The starting design is a 65-residue minibinder of three helices, set against a probable Fe(2+)-trafficking protein from bacteria. Every structure and binding effect described here is computed rather than measured.

Target sequence: MARMVFCQVLKREAPALEEAPYPGELGQRIIDNVSAEGWKQWLERLTTIINENRLSTADPGSLELIEKHMIGFLFDEGDYGGLPSGFVPQGQKK

Starting design: SIKEKIKEAERLYKELVNRYKKKGMMKSRGAQIILYAFKDYLKELKNAKSESEAEKILNDIRALL

In silico complex, binder last:
């Protein structure tokens, strides 16, 4: 039986992650508030913003932007690292 | 093959870790976000059911470098 969580990304109940995907207090916040599907959408968003904005994971500025975008995407708060929240409900194509 | 894609992804993970160590970035919150995302993609790759699925996952992994 899958454990359910109210997913802040999907804005509905959905199957939870089996374990925290990130350590510490942030990891706990994620597992309590983001479903397995919501987390998968973040992973896809991550690679999308890297490619679309030509970010470098070796660049501290790019990493700071990514961190801020993650918080905005997952919890709908903050400045999203200066990127548009941009996400179209029900999965954007192209 | 899928096994070869897994080996490549594991090589890329070690490369990324080494890159962050050389730059003194291993404790950076942003770098940790990338490393943990990589681990999640690697888990997906190891469970891939076709070479097409595996190649798509490997391309997502490559974006993290």
């Amino acid at each position: 039986m899958a454990r359910m969580v109210f997913c802040q990304v999907l804005k509905r109940e959905a199957p939870a992650l089996e374990e925290a995907p990130y350590p510490g207090e942030l990891g706990q916040r994620i597992i309590d508030n983001v479903s397995a599907e919501g987390w998968k959408q973040w992973l896809e968003r991550l690679t999308t913003i890297i490619n679309e904005n030509r970010l470098s994971t070796a660049d501290p500025g790019s990493l700071e932007l990514i961190e801020k975008h993650m918080i905005g995407f997952l919890f709908d708060e903050g400045d999203y690292g200066g990127l548009p929240s941009g996400f179209v409900p029900q999965g954007q194509k192209k | 093959s899928i096994k070869e894609k897994i080996k490549e992804a594991e090589r890329l993970y070690k490369e990324l870790v080494n890159r962050y160590k050389k730059k003194g970035m291993m404790k950076s919150r942003g770098a940790q976000i990338i490393l943990y995302a990589f681990k999640d993609y690697l888990k997906e790759l190891k469970n891939a059911k076709s070479e097409s699925e595996a190649e798509k996952i490997l391309n997502d992994i490559r974006a993290l470098l």

The binder's second helix supplies most of the interface. Its Ile33 and Ile34 lie against a largely nonpolar target surface that includes Tyr22, Leu46, Leu63 and Met70, while its Tyr36, Asp40 and Tyr41 meet target Pro23, Trp39 and Leu43, respectively. From the first and third helices, binder Tyr20 and Leu64 hydrogen-bond to target Thr57.

Trial 1 changes leucine 65 to serine at the binder's C-terminus, where the leucine only grazes target Thr57. Owing to this edit, the complex is predicted to strengthen, and the variant becomes the working design. The serine is just as marginal to the interface, so the contacts do not explain the gain.

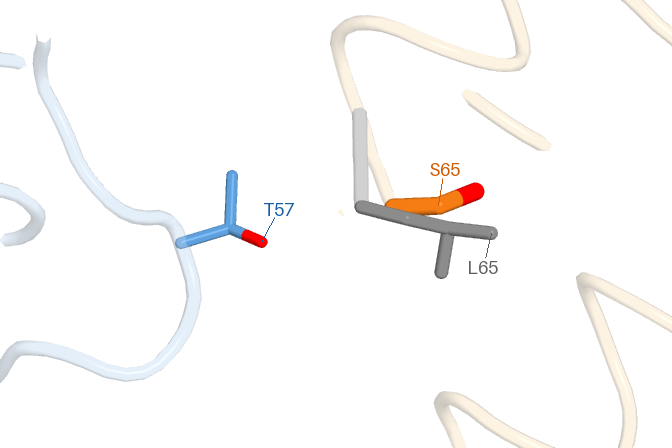
Leucine 65 to serine beside target Thr57, with the old side chain in gray, the new one in orange and the target's residues in blue. Each close-up shows one of several predicted models, with close polar atoms joined by dashes; some don't hold up in repeat predictions, and the text doesn't count them.

Trial 2 combines glycine 30 to alanine, aspartate 40 to methionine and leucine 64 to tyrosine. The glycine skims target Leu63 and Glu67, the aspartate hydrogen-bonds to target Trp39, and the leucine rests on target Leu46. If these edits are made, binding is expected to be far poorer, so they are dropped. The alanine meets target Leu63, the methionine trades the hydrogen bond for contact with target Leu43, and the tyrosine extends to target Thr47 and Ile50. Binder Lys43 loses its salt bridge to target Glu19. The added bulk may disturb the fit, though no single edit can be blamed.

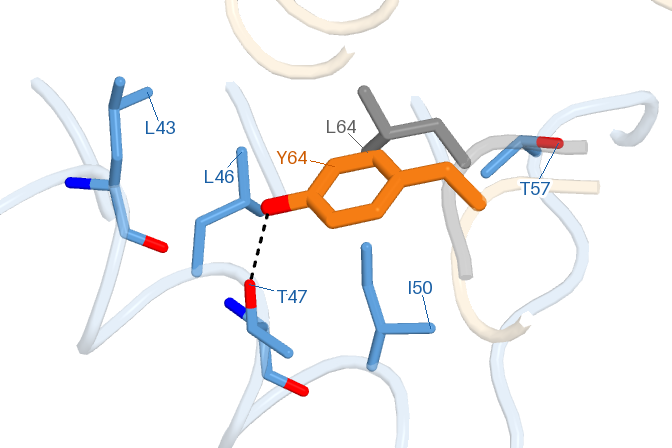
Leucine 64 to tyrosine among target Leu46, Thr47, Ile50 and Thr57.

Trial 3 pairs arginine 29 to lysine with tyrosine 41 to phenylalanine. The arginine forms a salt bridge with target Glu67, and the tyrosine lies on target Leu43 and Thr47, hydrogen-bonding to the former's backbone. The computed binding call is a gain, and both edits join the working design. The lysine still touches target Glu67 without the salt bridge, and the phenylalanine keeps the ring's packing without the hydrogen bond. Those polar interactions seem dispensable, although the contacts do not show where the gain arises.

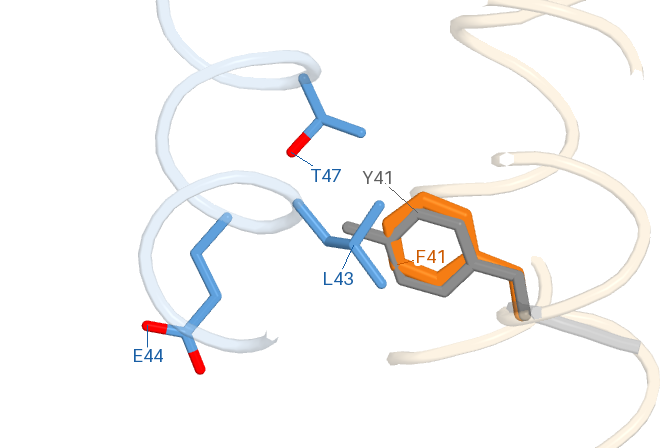
Tyrosine 41 to phenylalanine beside target Leu43, Glu44 and Thr47.

Trial 4 changes alanine 37 to leucine, at a second-helix position in light contact with target Leu43 and Leu46. Given this edit, predicted binding drops sharply, and the alanine stays. The leucine presses on both target residues, but binder Ile33 loses target Tyr22 and Glu67, and binder Ile34 loses target Leu46. A larger side chain here probably props the helix away from its neighboring contacts.

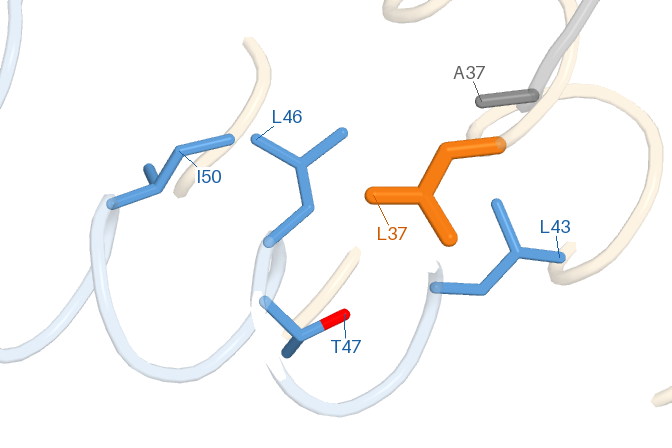
Alanine 37 to leucine facing target Leu43, Leu46, Thr47 and Ile50.

Trial 5 changes isoleucine 34 to aspartate. The isoleucine sits among target Leu46, Thr57, Leu63 and Ile66. This binder is predicted to be a much weaker hit than the working design and is set aside. It cannot be placed reliably on the target, so its contacts are unknown. The likely cost is burying a charge in a mostly hydrophobic pocket.

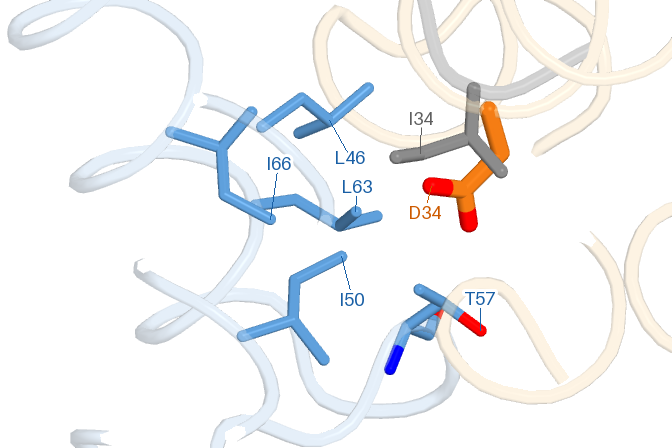
Isoleucine 34 to aspartate, laid onto the earlier design's pose, with target Leu46, Thr57, Leu63 and Ile66.

Trial 6 combines tyrosine 20 to glutamine, aspartate 40 to glycine and glutamate 44 to alanine. The tyrosine hydrogen-bonds to the backbone of target Thr57, the aspartate touches target Trp39 and Leu43, and the glutamate brushes that same leucine. With these edits, the modelled complex weakens greatly, and none is kept. No new residue holds a steady target contact, and binder Ile34 loses target Leu63. Lost contacts may be compounded by glycine's tendency to destabilize a helix.

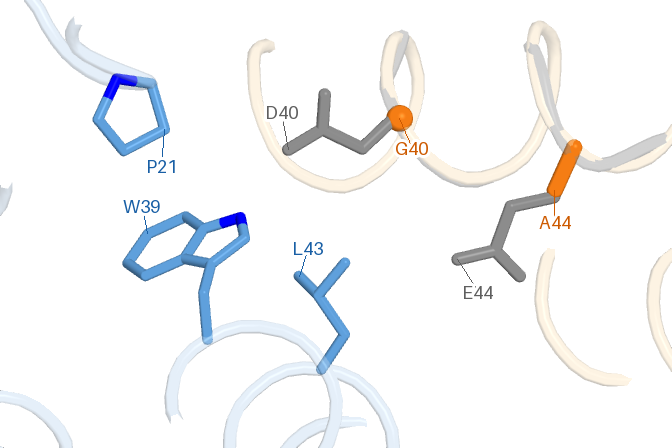
Aspartate 40 to glycine and glutamate 44 to alanine near target Pro21, Trp39 and Leu43.

Trial 7 pairs tyrosine 20 to glutamate with alanine 31 to lysine. The tyrosine leans on and hydrogen-bonds to target Thr57, while the alanine just reaches target Leu63. If both edits are made, predicted binding is far poorer, and the working design stands. The glutamate finds no lasting partner. The lysine takes over the bond to the target Thr57 backbone and lies on target Leu63, but binder Ile34 loses target Leu63 and Ile66. Replacing the hydrogen bond apparently cannot make up for the disturbed packing.

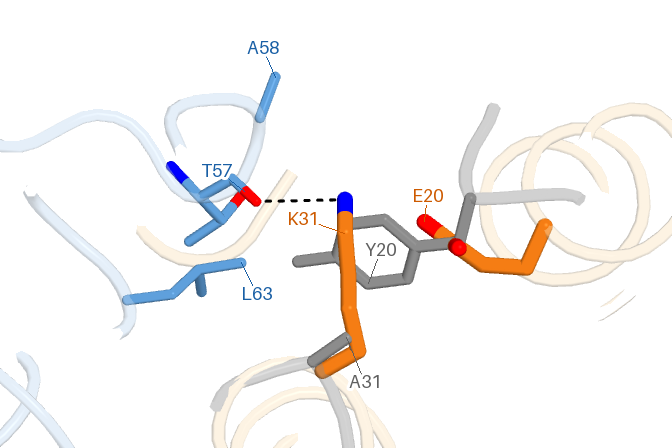
Alanine 31 to lysine and tyrosine 20 to glutamate around target Thr57, Ala58 and Leu63.

Trial 8 combines arginine 19 to phenylalanine, tyrosine 36 to histidine and aspartate 40 to tryptophan. On the target, the arginine grazes Ala58, the tyrosine covers Tyr22 and Pro23, and the aspartate meets Trp39 and Leu43. The binding prediction is a gain, and all three edits are carried forward. The phenylalanine settles on target Ala58, the histidine fits against target Pro21, Tyr22 and Trp39, and the tryptophan spans target Leu17, Trp39 and Leu43. Broader coverage of nonpolar surface plausibly helps, but the credit cannot be divided.

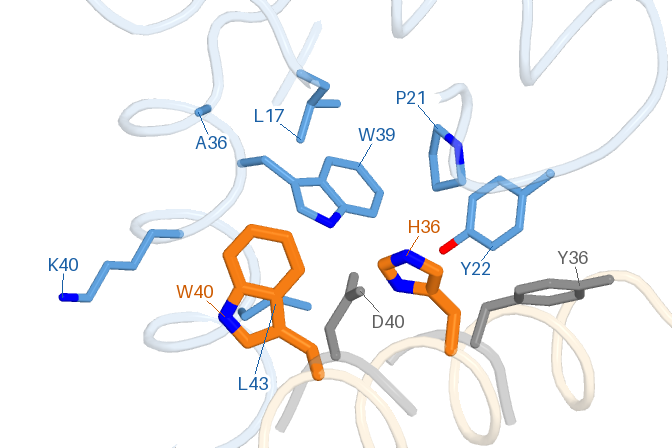
Aspartate 40 to tryptophan and tyrosine 36 to histidine with target Leu17, Pro21, Tyr22, Trp39 and Leu43.

Trial 9 combines lysine 29 to serine, glycine 30 to aspartate and aspartate 60 to glutamate. The lysine touches target Glu67, the glycine lies close to target Leu63 and Glu67, and the third-helix aspartate hydrogen-bonds to target Thr47. Given these edits, computed binding falls steeply, and they are discarded. The serine hydrogen-bonds to target Glu67, and binder Glu60 keeps its predecessor's contacts. Binder Asp30 meets target Leu63 but brings a negative charge near target Glu67, so repulsion and crowding are both suspects.

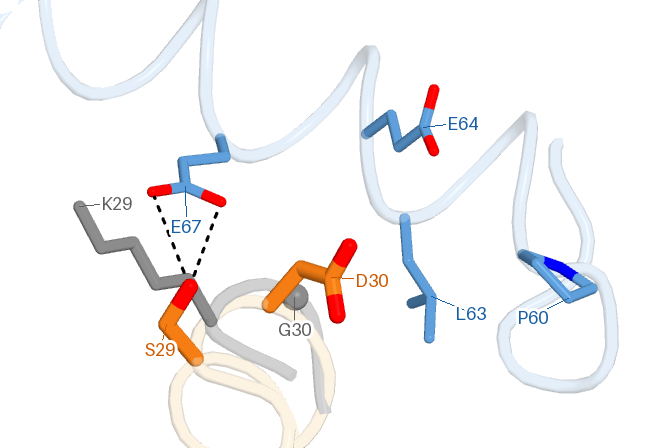
Glycine 30 to aspartate and lysine 29 to serine near target Pro60, Leu63, Glu64 and Glu67.

Trial 10 pairs glutamine 32 to tryptophan with tryptophan 40 to glutamine. Binder Gln32 skims target Tyr22 and Pro23, and binder Trp40 covers target Leu17, Trp39 and Leu43. The resulting binder is a far weaker predicted hit than the working design, which is retained. The new tryptophan lies on target Tyr22 and Pro23, while the new glutamine holds only target Leu43. A ring at position 32 seems no substitute for one at 40.

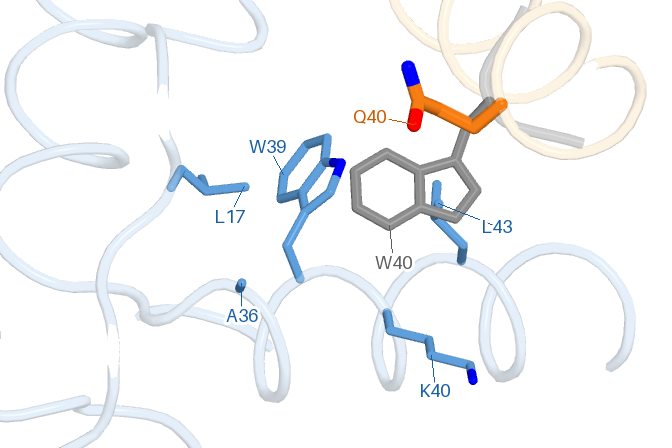
Tryptophan 40 to glutamine facing target Leu17, Trp39 and Leu43.

Trial 11 changes leucine 64 to glutamate. The leucine rests on target Leu46, and its backbone hydrogen-bonds to target Thr57. Owing to this edit, the complex is predicted to weaken greatly, so the leucine remains. The glutamate preserves those contacts and adds a hydrogen bond to target Thr47, but binder Phe41 loses that threonine and binder Ile34 loses target Leu63. The new bond probably does not repay the cost of stripping water from a carboxylate.

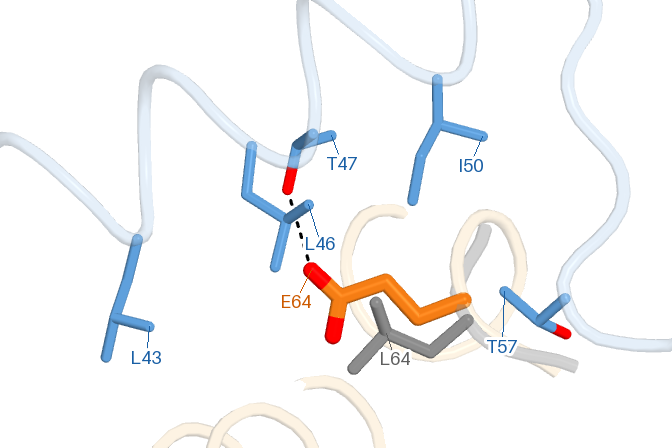
Leucine 64 to glutamate among target Leu46, Thr47, Ile50 and Thr57.

Trial 12 combines glycine 30 to tryptophan, isoleucine 33 to leucine and glutamate 44 to tryptophan. On the target, the glycine skims Leu63 and Glu67, the isoleucine contacts Tyr22, Glu67 and Met70, and the glutamate grazes Lys40. If these edits are made, binding is expected to be much poorer, and none is adopted. Binder Trp30 spreads across the target from Thr57 to Ile66, and binder Trp44 meets target Lys40. However, the leucine retains only target Tyr22, and binder Ile34 loses target Leu46. The new surface appears to come at the expense of the central packing.

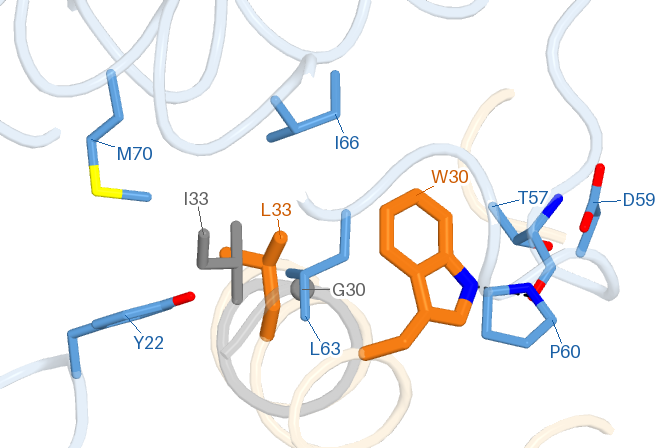
Glycine 30 to tryptophan and isoleucine 33 to leucine with target Tyr22, Thr57, Leu63, Ile66 and Met70.

Trial 13 changes glycine 30 to valine alone, where the helix passes close to target Leu63 and Glu67. The computed call is a large loss of binding, and the glycine stays. The valine engages both residues, while binder Tyr20 loses target Leu63 and binder Lys29 loses target Glu67. Even a modest side chain seems to displace its neighbors, which may also have contributed in trials 2, 9 and 12.

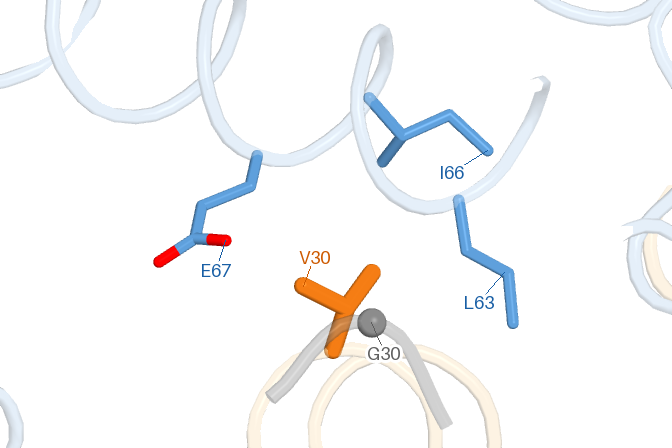
Glycine 30 to valine beside target Leu63, Ile66 and Glu67.

Trial 14 changes histidine 36 to arginine. The histidine nestles against target Pro21, Tyr22 and Trp39. Given this edit, predicted binding drops, and the working design is unchanged. The arginine hydrogen-bonds to the backbone of target Pro21 and keeps target Tyr22 but leaves target Trp39. A compact ring likely fills this corner better than a long, flexible chain.

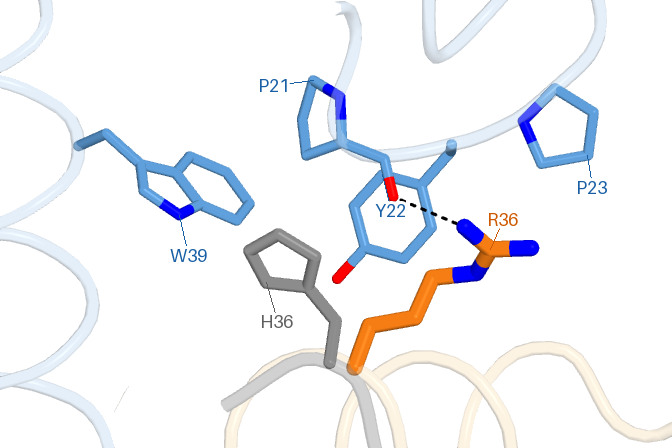
Histidine 36 to arginine near target Pro21, Tyr22, Pro23 and Trp39.

Trial 15 combines phenylalanine 19 to methionine, isoleucine 33 to asparagine and histidine 36 to tyrosine. On the target, the phenylalanine touches Ala58; the isoleucine Tyr22, Glu67 and Met70; and the histidine Pro21, Tyr22 and Trp39. This binder is modelled as a much weaker hit than the working design and goes no further. The methionine keeps target Ala58, the asparagine loses target Glu67, and the tyrosine exchanges target Trp39 for Pro23. A polar amide against target Met70 is a plausible cause, though it is not tested alone.

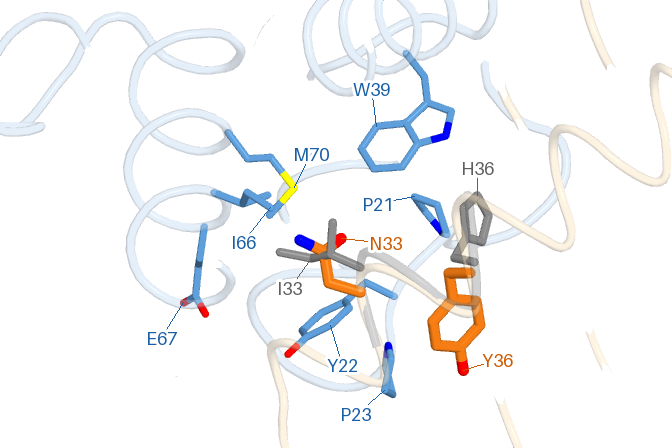
Isoleucine 33 to asparagine and histidine 36 to tyrosine with target Pro21, Tyr22, Trp39, Glu67 and Met70.

Trial 16 pairs glutamate 4 to alanine, at a first-helix position without steady target contact, with histidine 36 to glutamate, beside target Pro21, Tyr22 and Trp39. Owing to these edits, the modelled complex weakens, and neither is kept. The alanine makes no steady contact either, and binder Glu36 holds only target Tyr22. As in trial 14, losing the ring is the likely explanation.

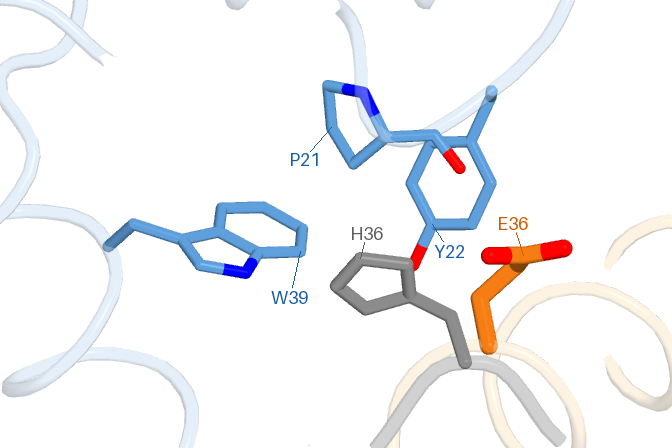
Histidine 36 to glutamate beside target Pro21, Tyr22 and Trp39.

Trial 17 pairs tyrosine 20 to phenylalanine with phenylalanine 41 to leucine. Binder Tyr20 bonds to the target Thr57 backbone and rests on target Leu63, while binder Phe41 covers target Leu43 and Thr47. If both edits are made, predicted binding is far poorer, so both are dropped. Binder Phe20 keeps the packing but lacks the hydroxyl for the hydrogen bond, and binder Leu41 scarcely reaches target Thr47. Either loss could account for the result.

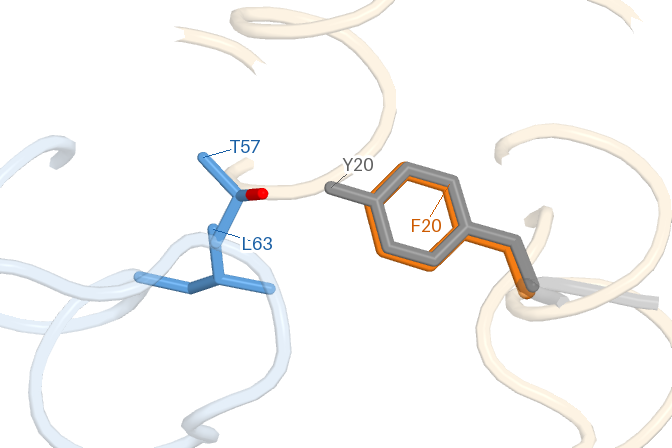
Tyrosine 20 to phenylalanine beside target Thr57 and Leu63.

The best design overall comes from trial 8. It carries Phe19, Lys29, His36, Trp40, Phe41 and Ser65, and is predicted to bind far better than the start, with a confidently modelled interface.

Final design: SIKEKIKEAERLYKELVNFYKKKGMMKSKGAQIILHAFKWFLKELKNAKSESEAEKILNDIRALS

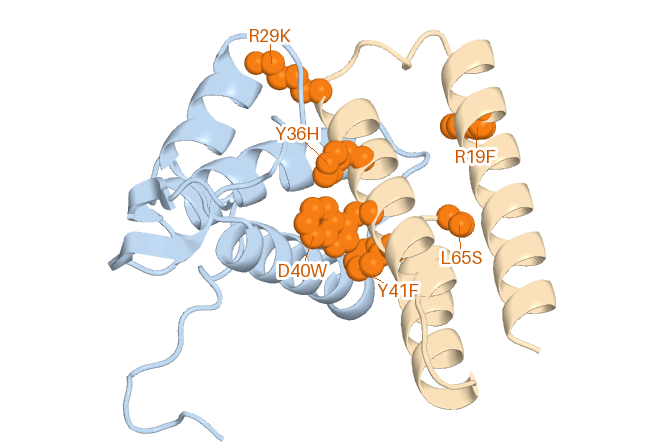
The whole final complex, with the target in pale blue, the binder in pale orange and the side chains that differ from the start as orange spheres.

Against this target, the predictions favor a closely seated helix with a nonpolar center: binder Ile33 against target Tyr22 and Met70, and binder Ile34 between target Leu46 and Leu63. Farther along they favor rings, with binder His36 by target Pro21 and Trp39, binder Trp40 reaching target Leu17, and binder Phe41 over target Leu43 and Thr47. On the flanks, binder Tyr20 and the backbone of binder Leu64 hydrogen-bond to target Thr57, binder Asp60 bonds to target Thr47, and binder Phe19 covers target Ala58. The preferences at binder positions 34, 36 and 64 rest on single edits, while the others come from combined edits and are less certain.

The predictions also favor keeping binder Gly30 and Ala37 small. They argue against acidic residues at binder positions 34 and 64, flexible charged chains at 36, and bulk that wins local contacts while loosening the central isoleucines.